# Editing a nanobody against a ubiquitin-like domain

Target, from a bilaterian ubiquitin-like domain-containing protein: QINLKLILVSGKTKEFLFYPSDCVGVITQHVYENWPSGWSDEVLPPRNILRLIYQGRFLHGNVTLGALHLHPGSTTVMHLVMREQLPEPNYQGLV

Starting binder, a nanobody (VHH): EVQLVESGGGVVQPGGSLRLSCVASRIGVILEIIAWYRQTPGNQRDWLATINRGGIALYADSVKGRFTVSRDNAKNTVYLQMNSLRPEDTALYYCRDMIRGYWGQGTLVTVSS

Computed backbone of the complex, before any changes:
């Protein structure tokens, strides 16, 4: 399994375990449904609008952790943000 | 309308330092998560660093140890401190508001003798 450390805009963090076959959409849904108790003072919107930022780009929902070449046994850090729409693409290679 | 404004670029000798600033053009716009990029002619923009409102920063391997991103929440300003500059750091430097998707216009850094 791959260890993801998710960082909120507030600076709070939480680690989660996922498989390389898990896509970003499954990951954000899992986090939404299993909101950590330590984040109880964060405002969780009534609809799932969680997004992941990795290496300066938003990850699309169908991207798997395996496609990012993440390795089991190491911790990967990503920003977790709340946003209804993804912004315009940054670069073709980074979106 | 909201824009970001970078400043602090200039000409510096190799081994020198520069500090770039990123601010919002309108009062009241909180910079929640800001990323720095740079671009050389004919190339894509390279991600350098990201910092969130809580002060947690992530860096690209290419600049780790030489560049530091920081923020001053009282001034609503994000900084990029660039040390030990090399000629290959010559580029147009941009900040981006990752929540809103806005880019700045860029500030030019030239590292040459």
């Amino acid at each position: 399994q791959i260890n993801l450390k998710l960082i909120l805009v507030s600076g709070k963090t939480k680690e989660f375990l996922f498989y390389p076959s898990d896509c970003v959409g499954v990951i954000t849904q899992h986090v939404y449904e299993n909101w950590p108790s330590g984040w109880s003072d964060e405002v969780l919107p009534p609809r799932n609008i969680l997004r992941l930022i990795y290496q300066g780009r938003f990850l699309h929902g169908n991207v798997t952790l395996g496609a990012l070449h993440l390795h089991p046994g190491s911790t990967t850090v990503m920003h977790l943000v709340m946003r209804e729409q993804l912004p315009e693409p940054n670069y073709q290679g980074l979106v | 309308e909201v824009q970001l404004v970078e400043s602090g670029g200039g000409v510096v000798q190799p081994g020198g330092s520069l500090r770039l600033s990123c601010v919002a053009s309108r009062i009241g716009v909180i910079l929640e998560i800001i990323a720095w990029y740079r671009q050389t002619p004919g190339n894509q923009r390279d991600w350098l660093a990201t910092i969130n409102r809580g002060g947690i920063a992530l860096y690209a391997d290419s600049v780790k140890g030489r560049f530091t991103v920081s923020r001053d929440n009282a001034k609503n300003t994000v900084y990029l401190q660039m040390n030990s500059l090399r000629p290959e750091d010559t580029a147009l430097y941009y900040c981006r508001d990752m929540i809103r998707g806005y880019w700045g216009q860029g500030t030019l850094v030239t590292v040459s003798s």

The site spans target strands carrying Ile7, Ile53, Phe58, Val77, His79 and Val81, with neighbouring loops at Val9, Gly56 and Arg83. All three of the nanobody's CDR loops reach it, along with some framework residues. Numbering runs sequentially along each chain, without an antibody scheme. Every structure and binding outcome here is computed, and none is measured.

## CDR1 and CDR3 against the strands

Round 1 introduces Glu32Ile/Met98Phe, which sharply lowers predicted affinity. In the starting binder, Glu32 rests against target Val9, and Met98 against target Ile53 and Phe58. The variant has no reliable placement on the target. A rigid ring may fit poorly where flexible methionine sits, but either edit could be responsible.

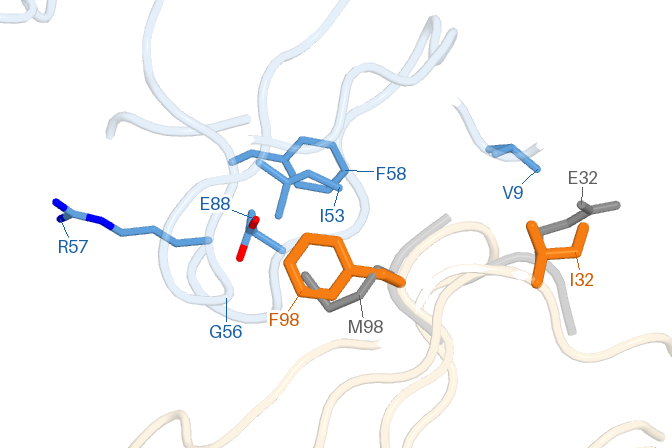
Met98Phe/Glu32Ile near target Val9, Ile53 and Phe58, with old side chains gray, new ones orange and target residues blue. Each close-up shows one of several predicted models, with close polar atoms joined by dashes; the text goes by what most predictions agree on, which may be fewer bonds.

If Ile33Trp/Gly101Leu is tested in round 2, it should fall far behind the starting design. Binder Ile33 lies against target His79, while Gly101 only grazes target Pro87. Both edits add bulk, so crowding is plausible, though the modelled complex is too uncertain to show it.

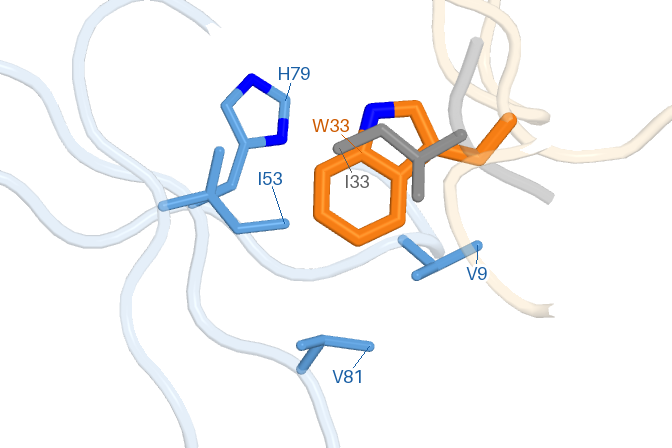
Ile33Trp beside target Val9, Ile53, His79 and Val81.

## CDR2 and the Val9 loop

In round 3, the outcome of Asn52Thr/Gly101Glu is a predicted gain in binding. Binder position 52 trades a hydrogen bond to the target's Leu8 backbone and contact with His79 for contact with Val9. Glu101 forms salt bridges with target Arg51 and Arg83 and meets target Phe58 and Leu86. The charge pairing looks useful, though this round cannot divide the credit. Both edits are kept.

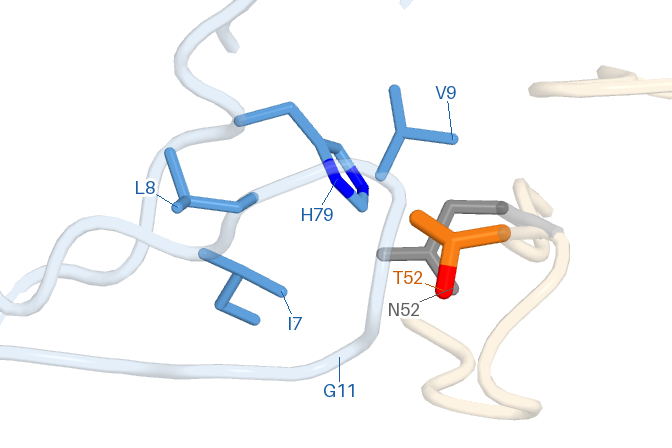
Asn52Thr beside target Leu8, Val9 and His79.

Round 4 assesses Glu32Ile/Ile33Leu, which is predicted to bind about as strongly as the best design so far. Binder Ile32 keeps target Val9 and adds Leu86, while Leu33 keeps His79 and adds Val9. However, the binder shifts and its Arg53 no longer leans on Val9, perhaps cancelling the gains. Neither edit is kept.

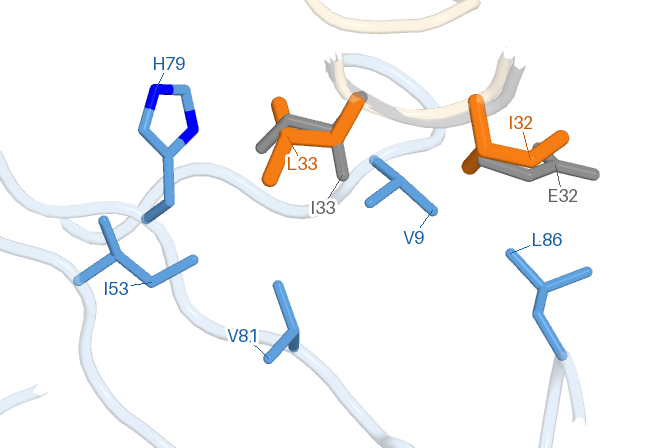
Ile33Leu/Glu32Ile near target Val9, His79 and Leu86, with the old binder laid onto the new pose.

Introducing Glu32Lys/Gly54Tyr in round 5 greatly weakens predicted binding. Binder Glu32 touches target Val9, and Gly54 makes a backbone-to-backbone hydrogen bond with it. The variant finds no dependable position. That close approach may need glycine, although the charge reversal at 32 could also matter.

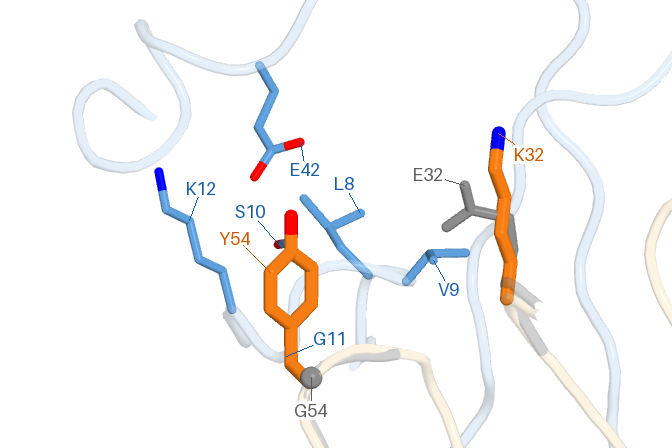
Gly54Tyr/Glu32Lys near target Val9, Ser10 and Gly11, with the variant laid onto the earlier pose.

Arg53Glu/Arg96Lys, in round 6, should come out behind the best design so far. Binder Arg53 lies along target Val9 and bonds to its backbone, whereas Glu53 only brushes it. Lys96 loses Arg96's faint contact with target Gly56. Binder Leu58 gains target Ile7, but Ile99 loses a backbone hydrogen bond to target Arg83. The lost bonds may explain the decline.

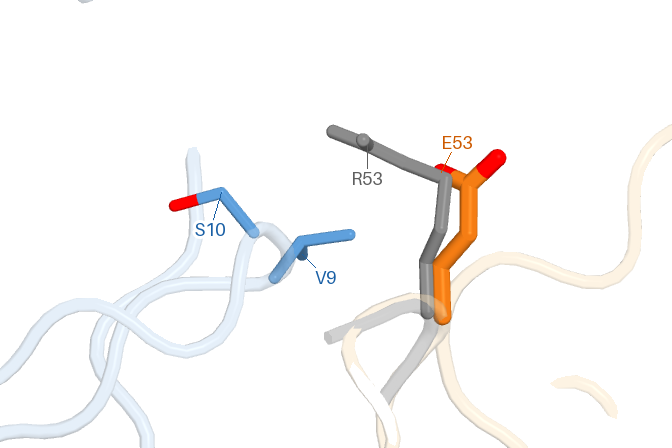
Arg53Glu beside target Val9 and Ser10.

## The surface around His79 and Ile53

The outcome of Ile33Leu alone, in round 7, is a computed gain in binding. Leucine meets target His79 as isoleucine does, and binder Leu58 picks up target Ile7. Moving the side chain's branch outward may let the binder settle better. This suggests that Glu32Ile offsets the benefit in round 4. Leu33 is carried forward.

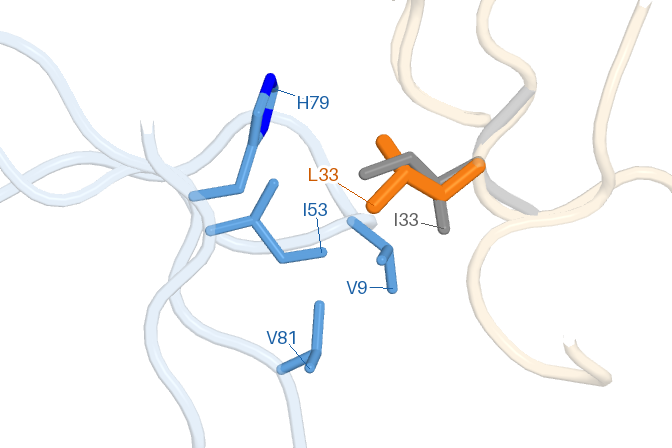
Ile33Leu beside target Val9, Ile53, His79 and Val81.

Round 8 assesses Leu33Trp/Glu101Ser, predicted to bind far less strongly than the best design so far. The edits replace the binder's leucine against target His79 and remove the charge paired with target Arg83. No trustworthy complex emerges. Tryptophan at 33 again accompanies a large loss, but again alongside an edit at 101.

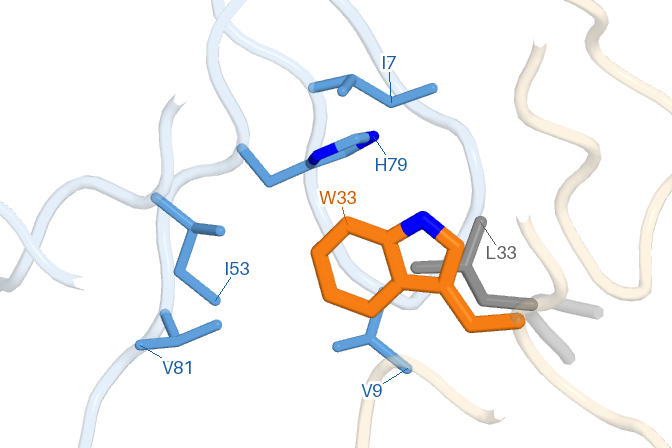
Leu33Trp beside target Ile53, His79 and Val81.

Introducing Val29Ser/Met98Leu in round 9 lowers predicted affinity. Binder position 29 makes no lasting target contact with either side chain, and Leu98 meets target Ile53 just as Met98 does. The contacts do not explain this loss.

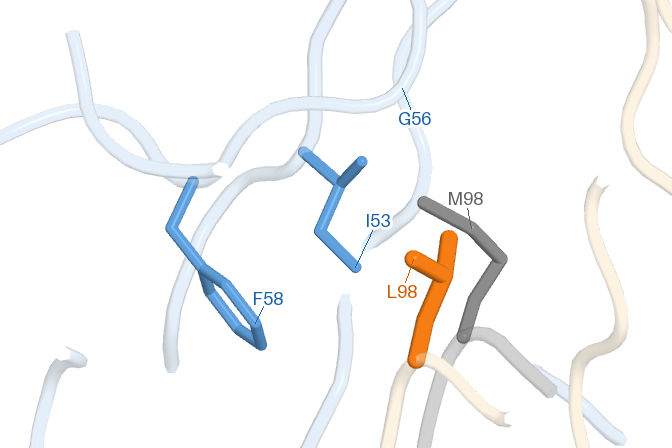
Met98Leu beside target Ile53, Gly56 and Phe58.

If Thr52Asn/Leu58Met is tested in round 10, it should trail the best design so far by a wide margin. Binder Asn52 regains its hydrogen bond to the target's Leu8 backbone but gives up Val9. Met58 keeps target Val77 and His79 but loses Ile7. The two nonpolar contacts may be worth more than the restored bond.

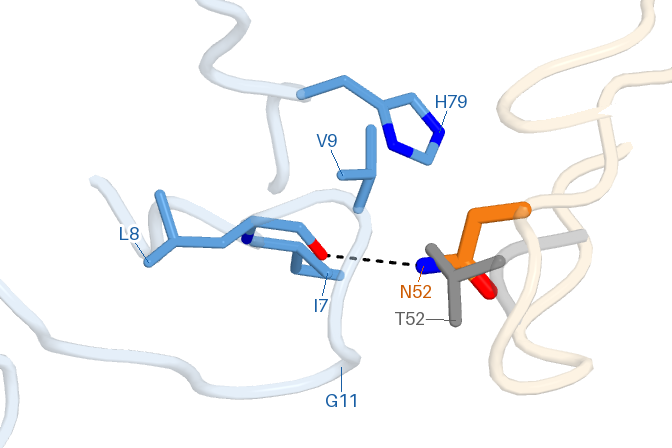
Thr52Asn beside target Leu8, Val9 and His79.

In round 11, the outcome of Leu33Thr/Thr52Glu is a large predicted loss of binding. Binder Leu33 and Thr52 contact target His79 and Val9 respectively, and the variant cannot be placed with any certainty. Shrinking one residue and charging the other probably suits this largely nonpolar surface poorly.

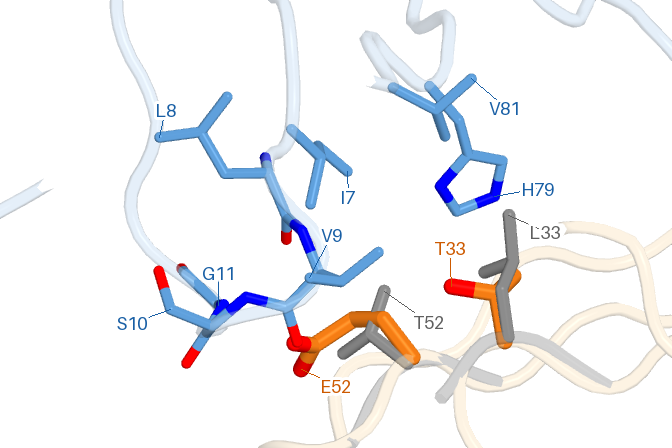
Thr52Glu/Leu33Thr near target Val9, His79 and Val81, with the variant laid onto the earlier pose.

Round 12 assesses Thr50Gln/Thr52Phe, expected to bind much more weakly than the best design so far. Binder Gln50 hydrogen-bonds to target His79, which Thr50 simply touches, and Phe52 spreads from Val9 onto Ser10, Gly11 and His79. Binder Met98 also gains target Gly56. Yet binder Arg53 and Gly54 both lose their backbone bonds to Val9, and binder Ile56 leaves Gly11. The larger side chains seem to wedge CDR2 off the loop.

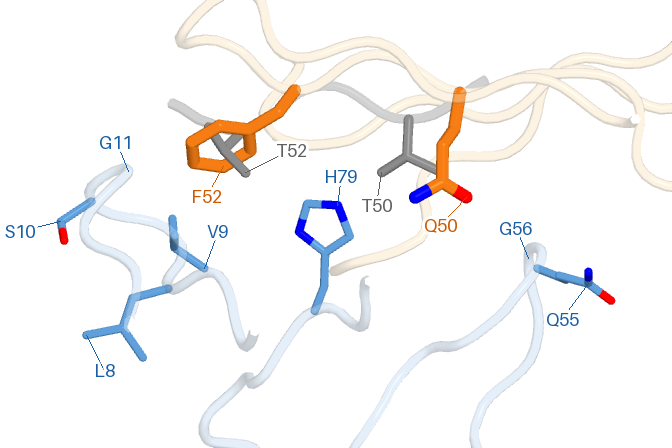
Thr52Phe/Thr50Gln near target Val9, Ser10, Gly11 and His79.

## From Arg83 across to Val9

Introducing Gly55Ser/Ile99Leu in round 13 raises predicted affinity. Binder position 55 has no persistent target contact before or after, and Leu99 rests on target Val81 as Ile99 does. Binder Leu33 even loosens its contact with His79. The contacts leave the gain unexplained, and neither edit can take sole credit. Both are kept.

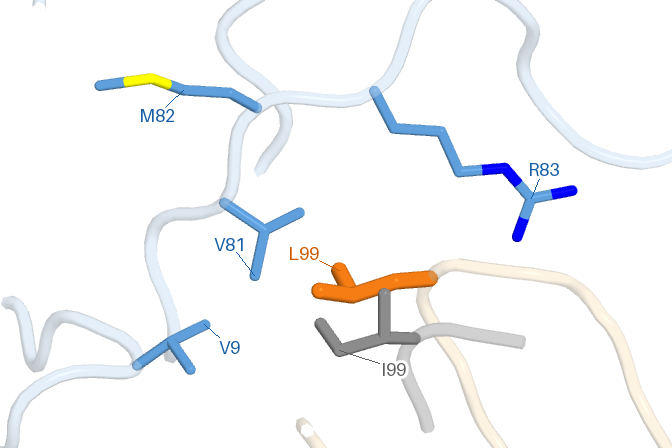
Ile99Leu beside target Val81, Met82 and Arg83.

Arg53Gly/Glu101Asp, in round 14, should land far behind the best design so far. Binder Gly53 keeps the backbone bond to target Val9 but has no side chain to lay against it, though Leu99 now reaches Val9. The shorter Asp101 keeps the salt bridge to target Arg83 but loses Glu101's close fit against Arg83 and Tyr91. Preserving the polar bonds is apparently not enough.

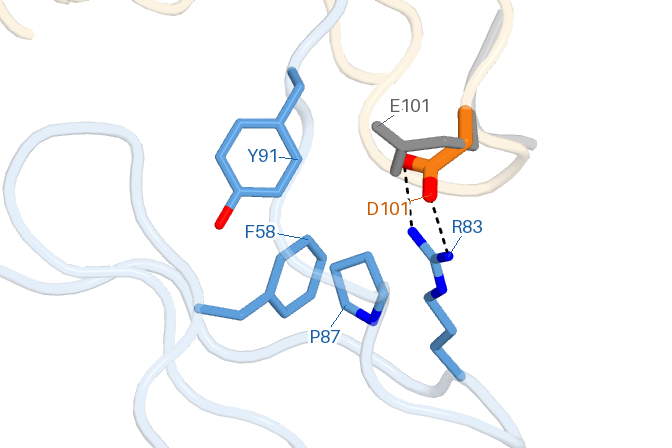
Glu101Asp near target Arg83, Pro87 and Tyr91.

The outcome of Glu101Gly in round 15 is a predicted loss of binding. Glycine gives up target Arg83 and Tyr91 and merely skims Pro87. Binder Met98 loses target Phe58 and a backbone bond to Arg83. In return, Leu99 gains a backbone bond to Arg83, Leu33 regains His79, and binder Arg96 no longer sits close to Arg83's like charge. This single edit shows that the glutamate contributes, probably through both charge and fit.

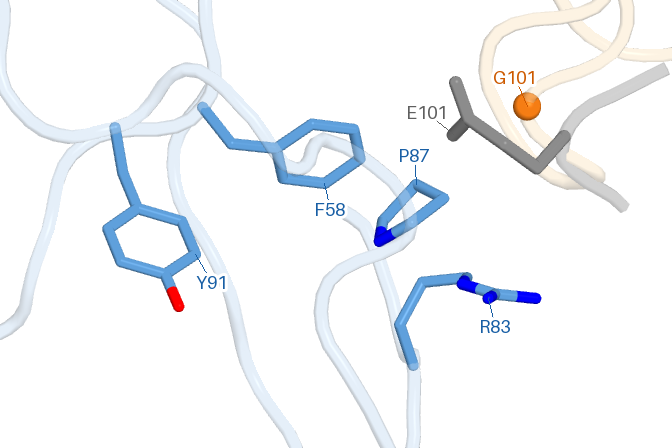
Glu101Gly near target Phe58, Arg83, Pro87 and Tyr91.

Round 16 assesses Leu33Val/Arg53Phe, predicted to bind far less strongly than the best design so far. Binder Leu33 lightly touches target Ile53, His79 and Val81, while binder Arg53 holds Val9 through backbone and side chain. The variant has no credible docked position, so the smaller valine and the rigid ring remain equally suspect.

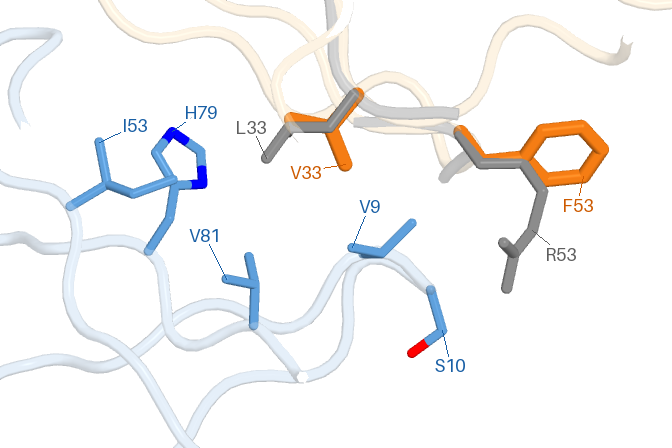
Arg53Phe/Leu33Val near target Val9, His79 and Val81, with the variant laid onto the earlier pose.

## What this target wants

The best design overall comes from round 13 and carries Ile33Leu/Asn52Thr/Gly55Ser/Ile99Leu/Gly101Glu. Its interface is modelled with confidence, and its predicted binding is far better than the starting design's.

Final binder: EVQLVESGGGVVQPGGSLRLSCVASRIGVILELIAWYRQTPGNQRDWLATITRGSIALYADSVKGRFTVSRDNAKNTVYLQMNSLRPEDTALYYCRDMLREYWGQGTLVTVSS

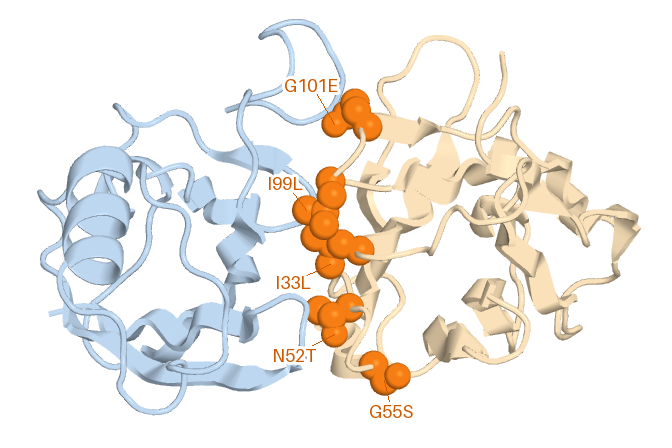
The final complex, with the target pale blue, the binder pale orange and side chains that differ from the start as orange spheres.

The predictions favor a CDR2 held close to target Val9, with compact Thr52, long Arg53 and small Gly54, the last two bonding through their backbones. Beside them, binder Thr50, Ile56 and Leu58 cover target Ile7, Gly11, Val77 and His79. Leucine is preferred at binder position 33, despite its light contacts.

In CDR3, they favor flexible, nonpolar Met98 against target Ile53 and Phe58, aliphatic Leu99 on Val81, and a glutamate at 101 that pairs with Arg83 and reaches Tyr91. The binder's framework completes the interface, with Tyr37 bonding to the target's Gly56 backbone, Trp47 against Gln55 and Gly56, and Trp103 on Tyr91.

The predictions argue against new aromatic bulk at binder positions 33, 52, 53, 54 and 98, acidic residues at 52 or 53, and shorter side chains at 33 or 101. Most of these warnings come from paired edits and remain tentative. Added contacts are not favored when they cost the backbone bonds to target Val9.